The binder covers a patch of a Pseudomonadota dTTP/UTP pyrophosphatase made of two loops and a neighboring helix. One loop is largely polar, the other runs from a glutamine and an aspartate into a hydrophobic stretch, and the helix presents an arginine among nonpolar side chains.

The target sequence is: MLLLASQSPRRQELLRQIGIDYQVISAAIDETPRLHEAPLAYVQRIAKDKAQAAQMQHDATQYPILTADTTVTFQDMILGKPKDYADFERMMTALSGNTHQVLSAIALRWQDQLIEKISISHVTFARLPEHFIESYWQTGEPCDKAGGYAVQGIMARYIQKIEGSYSGIMGLPLFELSEALDNIGYNIG

The starting design, an 84-residue minibinder, is: MSKEEREKRKKKLEKGLELIQEAMKSQGFQFNPDGYNEDISLEELEEIMEKAAKVFLEQREKLKGLPSEEFEKLNKKVEDFLNS

Folding the sequences together gives this model.
Amino acid sequence: MLLLASQSPRRQELLRQIGIDYQVISAAIDETPRLHEAPLAYVQRIAKDKAQAAQMQHDATQYPILTADTTVTFQDMILGKPKDYADFERMMTALSGNTHQVLSAIALRWQDQLIEKISISHVTFARLPEHFIESYWQTGEPCDKAGGYAVQGIMARYIQKIEGSYSGIMGLPLFELSEALDNIGYNIG
Amino acid sequence: MSKEEREKRKKKLEKGLELIQEAMKSQGFQFNPDGYNEDISLEELEEIMEKAAKVFLEQREKLKGLPSEEFEKLNKKVEDFLNS
């Protein structure tokens, strides 16, 4: 069993997909990017900071603590969760017809060990019609997601190409997680 | 170029980068170019600034149909910097 320090339904779904039992725990931190912090460094730091915050409330000697963070980046811009429709519209306009990166970092804390992994994927959008941007926002799917979309959701009809890790794009890179679990001797089955 | 002149130019470029970052943040984008750090050389910072200006101008063109009052004010400051 793992302690998953994430409220993300997608991350929970991914753990269930590979048969890992988990309990959700809290790891709220300040996720503000630092001045001069490149997107890759940002996502790695956030996953690590979540692991530290979770460890203040839970003992990693009984169960491993898993944290993750996922960031969408385009031309060194960090794209967070859209605040409102205007913010979402600007994000979609920027990403429309372009290839962007999805960066997912995990941190696995077990006893005195901290194992970190990173997944870098590229996602190419077709051109997004204005009517789709409007209707997609109204579904509610974008509002709690970095970059304003879910790869397995409604946006899929406009995703032209993926290069990298599908699970990493969803928010929990399962191959990298499997390697981290092997490192601590955790047997998935 | 003297050490003093190099440092003065470096500080000017750092200020220009901050202006670009503020302008992009007003549109909802946290722009954090890779490779910037406290010990960056003048030559490396010049490369980052060239990339930053290109990204700024491309995004400005894409988003010109979605302007904000805050962005328009910051955009003028960025233009003044780029033309200086």
């Amino acid at each position: 069993m793992l302690l998953l320090a994430s409220q993300s339904p997608r991350r929970q779904e991914l753990l269930r997909q590979i048969g890992i039992d988990y309990q959700v725990i809290s790891a709220a931190i300040d996720e503000t990017p630092r001045l001069h912090e490149a997107p890759l460094a940002y996502v790695q730091r956030i996953a690590k900071d979540k692991a530290q915050a979770a460890q203040m409330q839970h003992d990693a000697t009984q169960y491993p603590i898993l944290t993750a963070d996922t960031t969408v980046t385009f031309q060194d811009m960090i794209l967070g969760k859209p605040k409102d429709y205007a913010d979402f519209e600007r994000m979609m306009t920027a990403l429309s017809g372009n290839t962007h990166q999805v960066l997912s970092a995990i941190a696995l804390r077990w006893q005195d060990q901290l194992i970190e992994k990173i997944s870098i994927s590229h996602v190419t959008f077709a051109r997004l019609p204005e009517h789709f941007i409007e209707s997609y926002w109204q579904t509610g799917e974008p509002c709690d997601k970095a970059g304003g979309y879910a790869v397995q959701g409604i946006m899929a009809r406009y995703i032209q190409k993926i290069e990298g890790s599908y699970s990493g794009i969803m928010g929990l890179p399962l191959f990298e997680l499997s390697e981290a679990l092997d490192n601590i001797g955790y047997n998935i089955g | 170029m003297s050490k003093e002149e190099r440092e003065k130019r470096k500080k000017k470029l750092e200020k220009g980068l901050e202006l670009i970052q503020e302008a992009m943040k007003s549109q909802g984008f946290q722009f954090n170019p890779d490779g910037y750090n406290e010990d960056i050389s003048l030559e490396e910072l010049e490369e980052i600034m060239e990339k930053a200006a290109k990204v700024f101008l491309e995004q400005r063109e894409k988003l010109k149909g979605l302007p904000s009052e805050e962005f328009e004010k910051l955009n003028k400051k960025v233009e003044d910097f780029l033309n200086s």

All structures and effects on binding described here are computed, not measured. The binder meets the target mainly through its first two helices and the loop connecting them. Each round mutates the current lead, the best design so far.

Round 1 changes binder Gly28 to Glu and Val55 to Thr. The glycine, in the connecting loop, grazes target Asp87 and Arg90, while the valine, in the second helix, rests against target Gln75. Predicted affinity falls sharply, and the variant cannot be placed reliably on the target. The loop may need glycine's flexibility, or a glutamate may be repelled by Asp87, but the threonine could also be responsible.

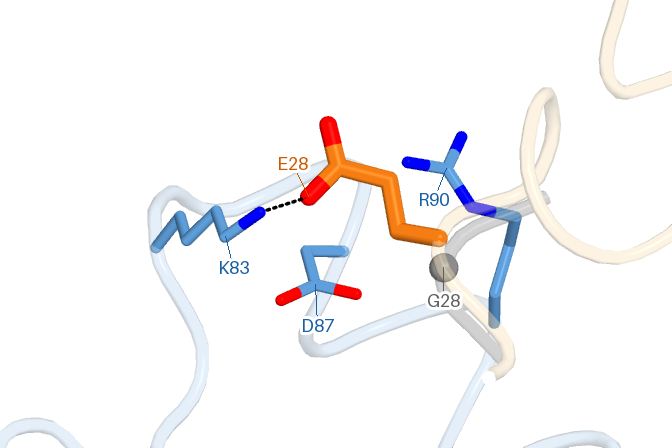
Gly28 to Glu near target Lys83, Asp87 and Arg90, with the old side chain gray, the new one orange and target residues blue. Here and below, any dashes link polar atoms that lie close in one sampled model; some don't hold up in repeat predictions, and the text doesn't count them.

Round 2 mutates Asp34 to Trp, at a binder loop position that touches target Ala38. The mutation is predicted to be severely damaging. No dependable model of the complex emerges, possibly because the bulky indole has too little room here.

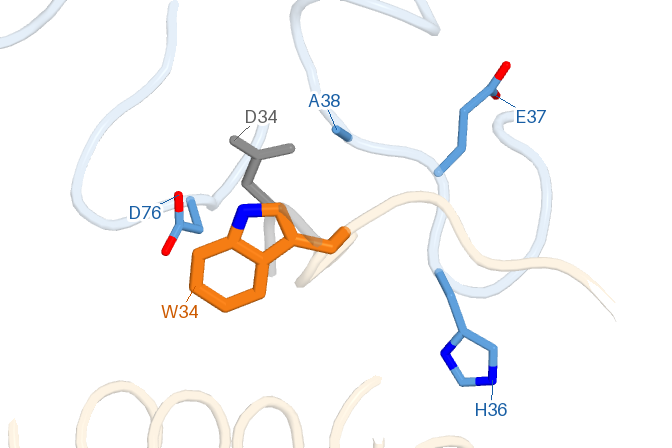
Asp34 to Trp, with target His36, Glu37, Ala38 and Asp76.

Round 3 combines Gln21 to Val with Phe29 to Met. Gln21, in the binder's first helix, only brushes target Leu35 and His36, whereas loop residue Phe29 sits among target Met77, Leu79, Arg90, Met91 and Ala94. Predicted affinity falls steeply, leaving no well-defined binding mode. A flexible methionine may fill this mostly hydrophobic site less well than a ring, although valine is also a poor helix former, and the two effects cannot be separated.

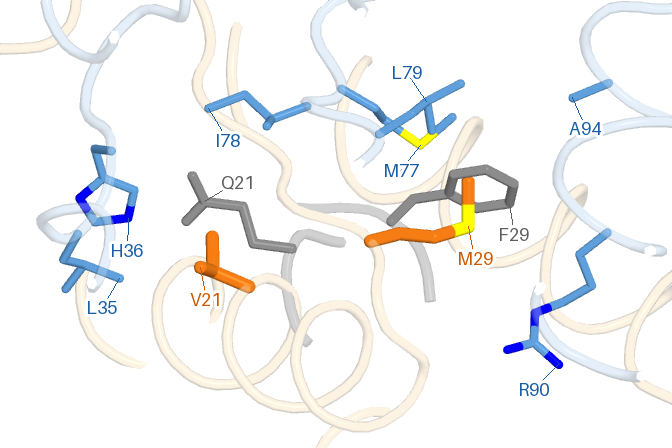
Phe29 to Met and Gln21 to Val, with target residues including Leu35, His36, Met77, Leu79 and Arg90.

In round 4 the mutation is Phe31 to Ile. This binder loop residue lies against target Asp76 and Met77. The change is predicted to be highly damaging, and the binder's position becomes uncertain. Hydrophobicity alone seems insufficient, since the branched isoleucine is nonpolar but lacks the ring's flat face and reach.

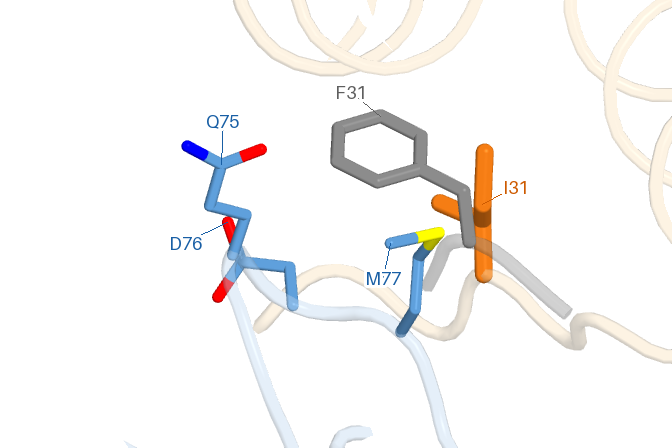
Phe31 to Ile beside target Gln75, Asp76 and Met77.

Round 5 changes Lys51 to Tyr in the binder's second helix, where the lysine forms a salt bridge with target Asp76. Predicted affinity rises, and this variant becomes the current lead. The tyrosine lies against Asp76 and hydrogen bonds both to it and to the backbone of target Gln75. A rigid ring offering packing along with polar contacts probably gains more than a flexible lysine does from its charge pair.

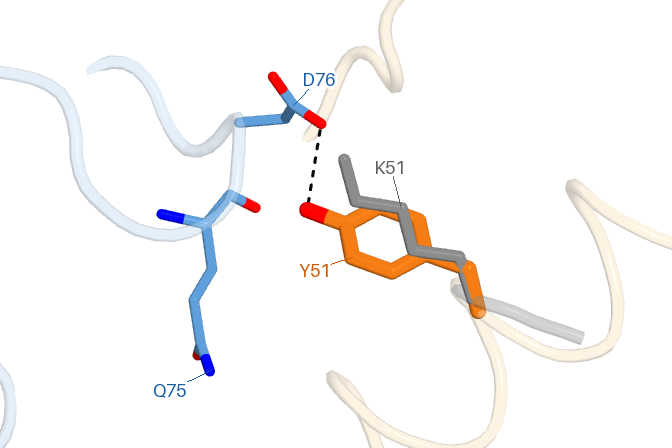
Lys51 to Tyr, with target Gln75 and Asp76.

With Tyr51 carried forward, round 6 mutates Ala23 to Val, at a position in the first helix that has no persistent contact with the target. There is a large fall in predicted affinity, and no reliable complex is obtained. Interface contacts do not explain this result; the branched side chain may disturb the binder's own fold.

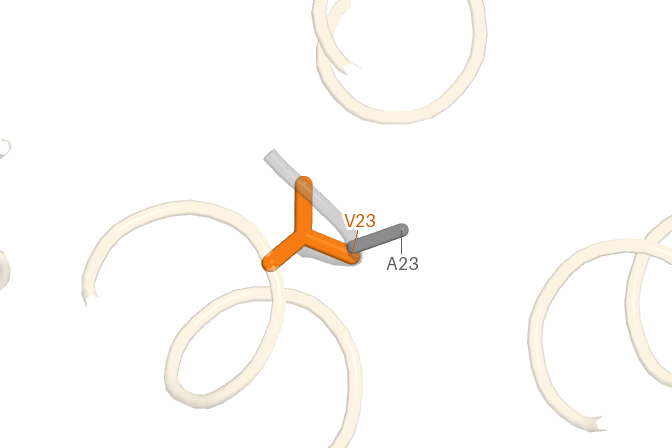
Ala23 to Val, with no target residue near enough to be drawn.

Round 7 changes binder Phe31 to Tyr, adding a hydroxyl to the ring that meets target Asp76 and Met77. This is predicted to be strongly damaging, with no settled placement of the binder. Together with the isoleucine result, it suggests a site sensitive to both shape and polarity, where a hydroxyl may lack space or a partner.

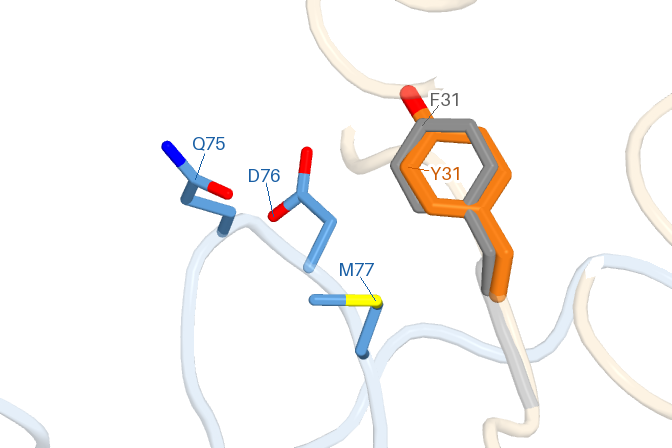
Phe31 to Tyr next to target Gln75, Asp76 and Met77.

Round 8 takes binder Gln21 to Arg, where the glutamine lightly touches target Leu35 and His36. Predicted affinity falls. The arginine makes fuller contact with Leu35, so the contacts offer no clear reason for the loss. Touching more of the target does not necessarily improve a design.

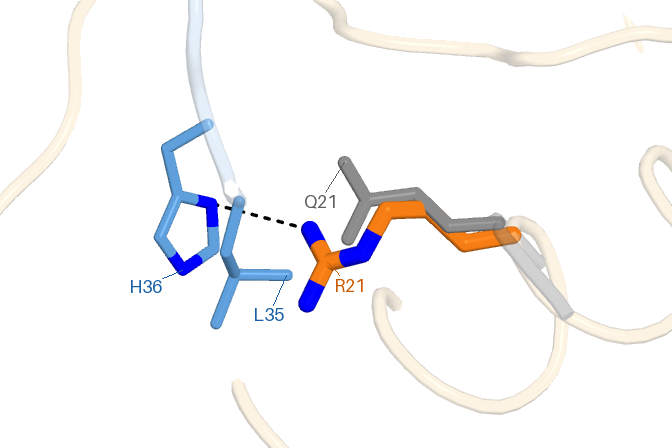
Gln21 to Arg, with target Leu35 and His36.

Round 9 pairs Gln27 to Trp with Asp34 to Lys. Gln27, at the end of the binder's first helix, leans on target Arg90 and hydrogen bonds to it through its own backbone; Asp34 touches target Ala38. The pair is predicted to be damaging. Trp27 keeps both kinds of contact with Arg90, Lys34 exchanges the Ala38 contact for a backbone hydrogen bond to target Asp76, and binder Tyr36 gains hydrogen bonds to target His36. These changes do not account for the decline, and neither mutation can be blamed alone.

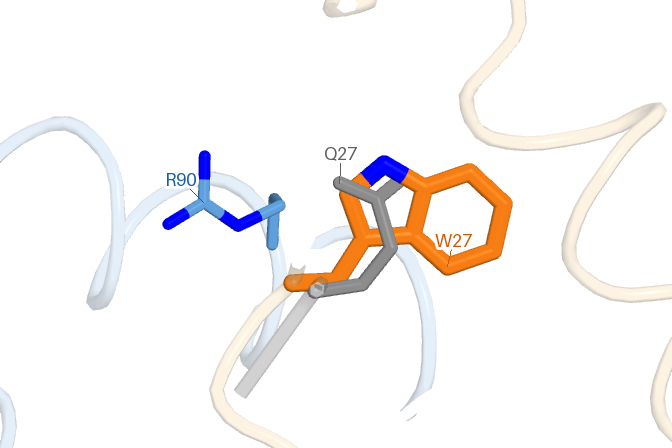
Gln27 to Trp beside target Arg90.

Round 10 mutates the binder's Pro33 to Ile. This loop proline makes only glancing contact with target Asp76. Predicted affinity falls far below that of the current lead, and the complex is no longer modelled with confidence. Because proline restricts the backbone, its likely role is to hold neighboring residues in their binding arrangement.

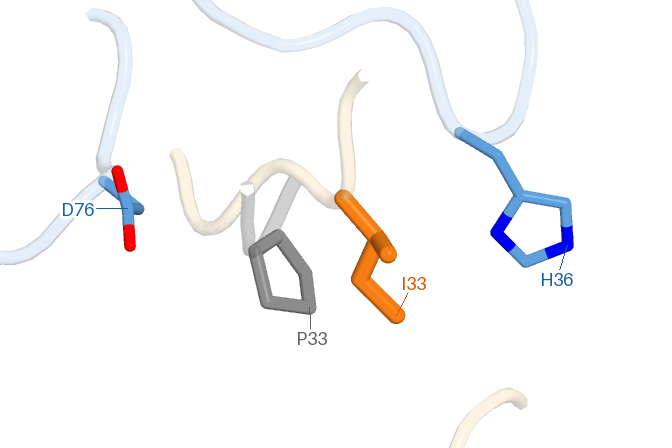
Binder Pro33 to Ile, superposed on the current lead's pose, with target His36 and Asp76.

Round 11 changes Asn32 to Tyr in the same loop. The asparagine hydrogen bonds to the backbone of target Arg34 and Glu37 and lies against target His36 and Glu37, while its main chain pairs with that of target Asp76. The prediction is that this mutation is damaging. Tyr32 retains the main-chain pairing but shifts onto target Pro33 and Ile78, and binder Gln30 loses its packing against Ile78. The ring apparently cannot replace a small amide's bonds to the target backbone.

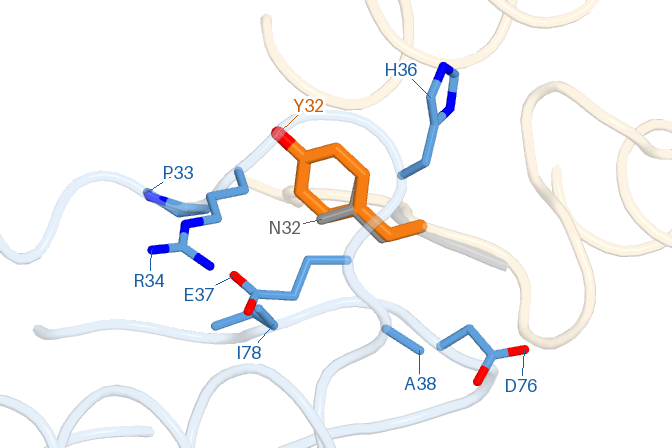
Asn32 to Tyr, with target residues including Pro33, Arg34, Glu37, Asp76 and Ile78.

Round 12 mutates binder Asp34 to Tyr, at the contact with target Ala38. Predicted affinity falls greatly, and no convincing bound arrangement is found. As tryptophan behaves similarly, this part of the loop seems unable to accommodate large aromatic groups.

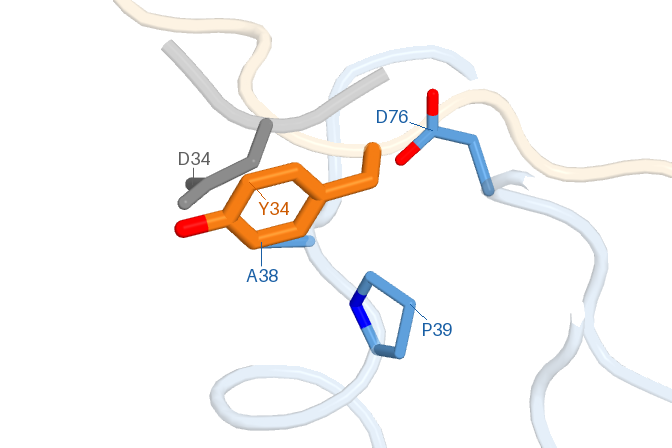
Asp34 to Tyr near target Ala38, Pro39 and Asp76.

Round 13 joins Gln27 to Trp with Asn32 to Gln. In the current lead, Gln27 contacts target Arg90, and Asn32 bonds to the target backbone at Arg34, Glu37 and Asp76. The combination is predicted to be damaging. Gln32 keeps the bonds to Arg34 and Asp76 but loses the one to Glu37. Trp27 holds only the backbone bond to Arg90, against which binder Phe71 now packs and binder Leu66 no longer does. A longer amide may fit the target loop less exactly, in keeping with round 11, though the rearrangement around Arg90 may also matter.

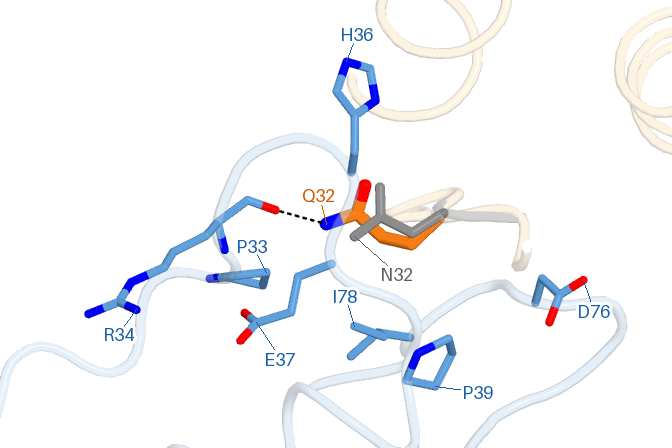
Asn32 to Gln, with target residues including Arg34, His36, Glu37 and Asp76.

Round 14 introduces Gln30 to Pro and Phe31 to Gln in the binder loop. Gln30 rests on target Pro33 and Ile78 and shares a main-chain hydrogen bond with Ile78, while Phe31 covers target Asp76 and Met77. Predicted affinity falls drastically, and the binder has no clear docking position. Either mutation could suffice, since proline constrains the main chain and removes its amide hydrogen, and glutamine puts a polar group in place of the ring.

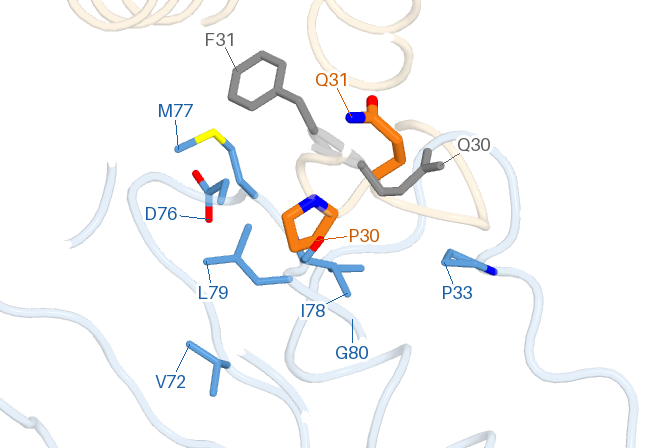
Gln30 to Pro and Phe31 to Gln, superposed on the current lead's pose, near target Pro33, Asp76, Met77 and Ile78.

Round 15 changes binder Gln30 to Val and Asp34 to Gly, replacing the side chain on target Pro33 and Ile78 and the one on target Ala38. The pair is predicted to be tolerated, with no clear gain, so the current lead stays. Val30 preserves the packing and the main-chain bond, Gly34 just skims target Asp76, and binder Tyr36 gains hydrogen bonds to target His36. Unless opposing effects cancel, position 30 depends more on its backbone than on glutamine, and position 34 can do without its charge.

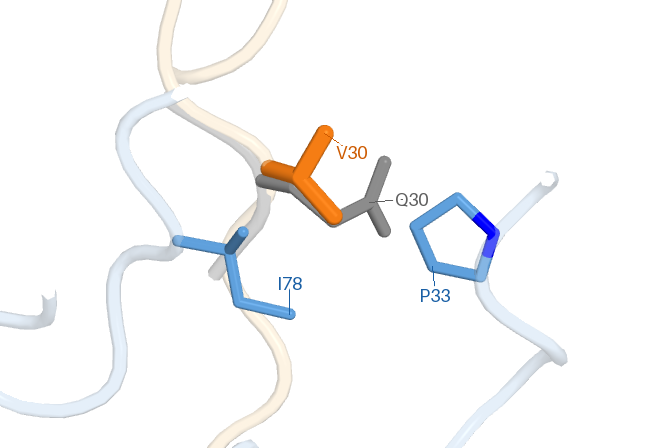
Gln30 to Val, with target Pro33 and Ile78.

Round 16 mutates binder Phe31 to Val, opposite target Asp76 and Met77. Modelling finds this severely damaging and yields no trustworthy complex. Like isoleucine, valine probably fails to cover the surface that the phenyl ring occupies.

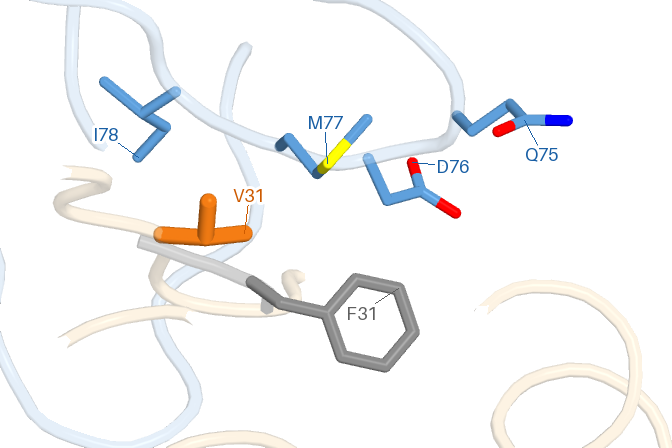
Phe31 to Val, superposed on the current lead's pose, with target Gln75, Asp76, Met77 and Ile78.

Round 17 combines Gln27 to Trp with Pro67 to Phe. Gln27 lies against target Arg90, whereas Pro67, in the loop after the binder's second helix, has no lasting target contact. The pair is predicted to be advantageous, and both mutations pass into the current lead. Trp27 keeps the backbone hydrogen bond to Arg90 without packing against it, while Phe67 and Phe71 of the third helix both come to rest on that arginine. Aromatic rings suit arginine's long chain and flat, charged guanidinium group, which may explain the gain. Phe67 is a tempting candidate, as earlier pairs containing Trp27 fare worse, but neither mutation is tested alone.

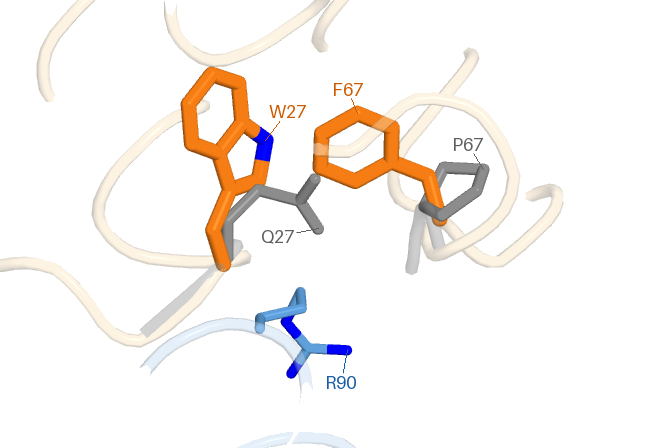
Gln27 to Trp and Pro67 to Phe, with target Arg90.

Round 18 changes binder Gln30 to Arg and Tyr51 to Phe. Gln30 contacts target Pro33 and Ile78, and Tyr51 hydrogen bonds to target Gln75 and Asp76. Predicted affinity is essentially unchanged, and neither mutation is kept. Arg30 retains the main-chain bond and the Pro33 contact but stops packing against Ile78. Phe51 loses the hydrogen bonds yet lies against Gln75 and Asp76. Elsewhere, the backbone of binder Asp34 bonds to target Asp76, and binder Val55 reaches target Met77. The ring at position 51 may therefore matter more than its hydroxyl, though the other changes could be compensating.

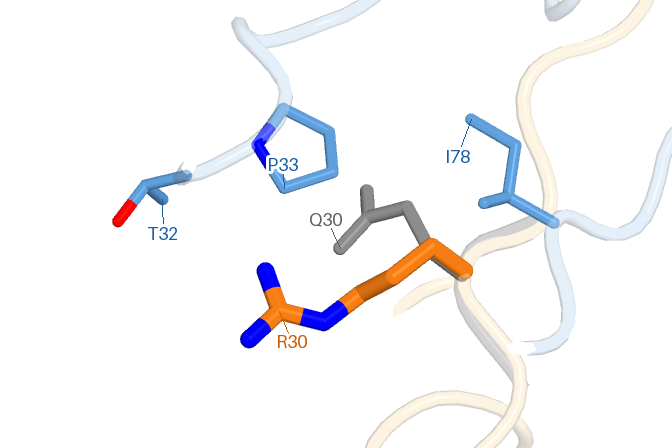
Gln30 to Arg near target Thr32, Pro33 and Ile78.

The best design overall comes from round 17. It carries Gln27 to Trp, Lys51 to Tyr and Pro67 to Phe, its interface is modelled with confidence, and its predicted affinity is far above that of the starting design.

Its sequence is: MSKEEREKRKKKLEKGLELIQEAMKSWGFQFNPDGYNEDISLEELEEIMEYAAKVFLEQREKLKGLFSEEFEKLNKKVEDFLNS

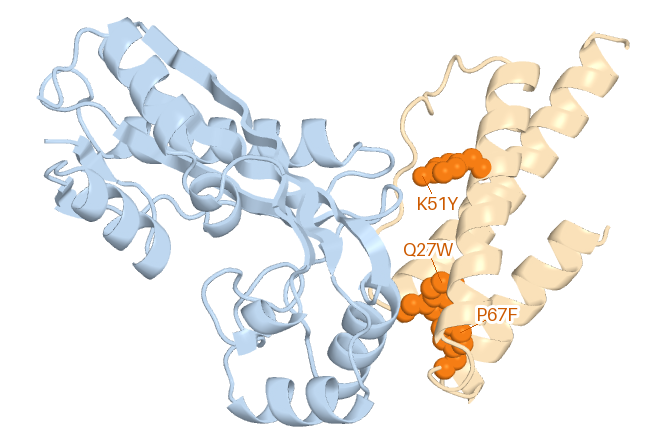
The final complex, with the target pale blue, the binder pale orange and side chains that differ from the start as orange spheres.

Against this target, the predictions favor a precisely shaped binder loop whose main chain at positions 30 and 32 pairs with target Ile78 and Asp76. They favor keeping Phe29 in the hydrophobic site between the target's loop and helix, an unsubstituted phenyl ring at 31 against target Met77, and the short amide of Asn32 against the target backbone. Around this core, they prefer an aromatic ring at binder position 51 beside target Gln75 and Asp76, and Trp27 together with Phe67 near target Arg90.

Binder position 30 appears to accept valine or arginine, and 34 glycine, each seen alongside another mutation. The predictions disfavor large aromatics at 34, longer side chains at 32, arginine at 21, and the tested replacements of Phe31. They also argue against placing branched side chains at the binder's Ala23 and Pro33, which have little or no contact with the target but may support the shape that fits it.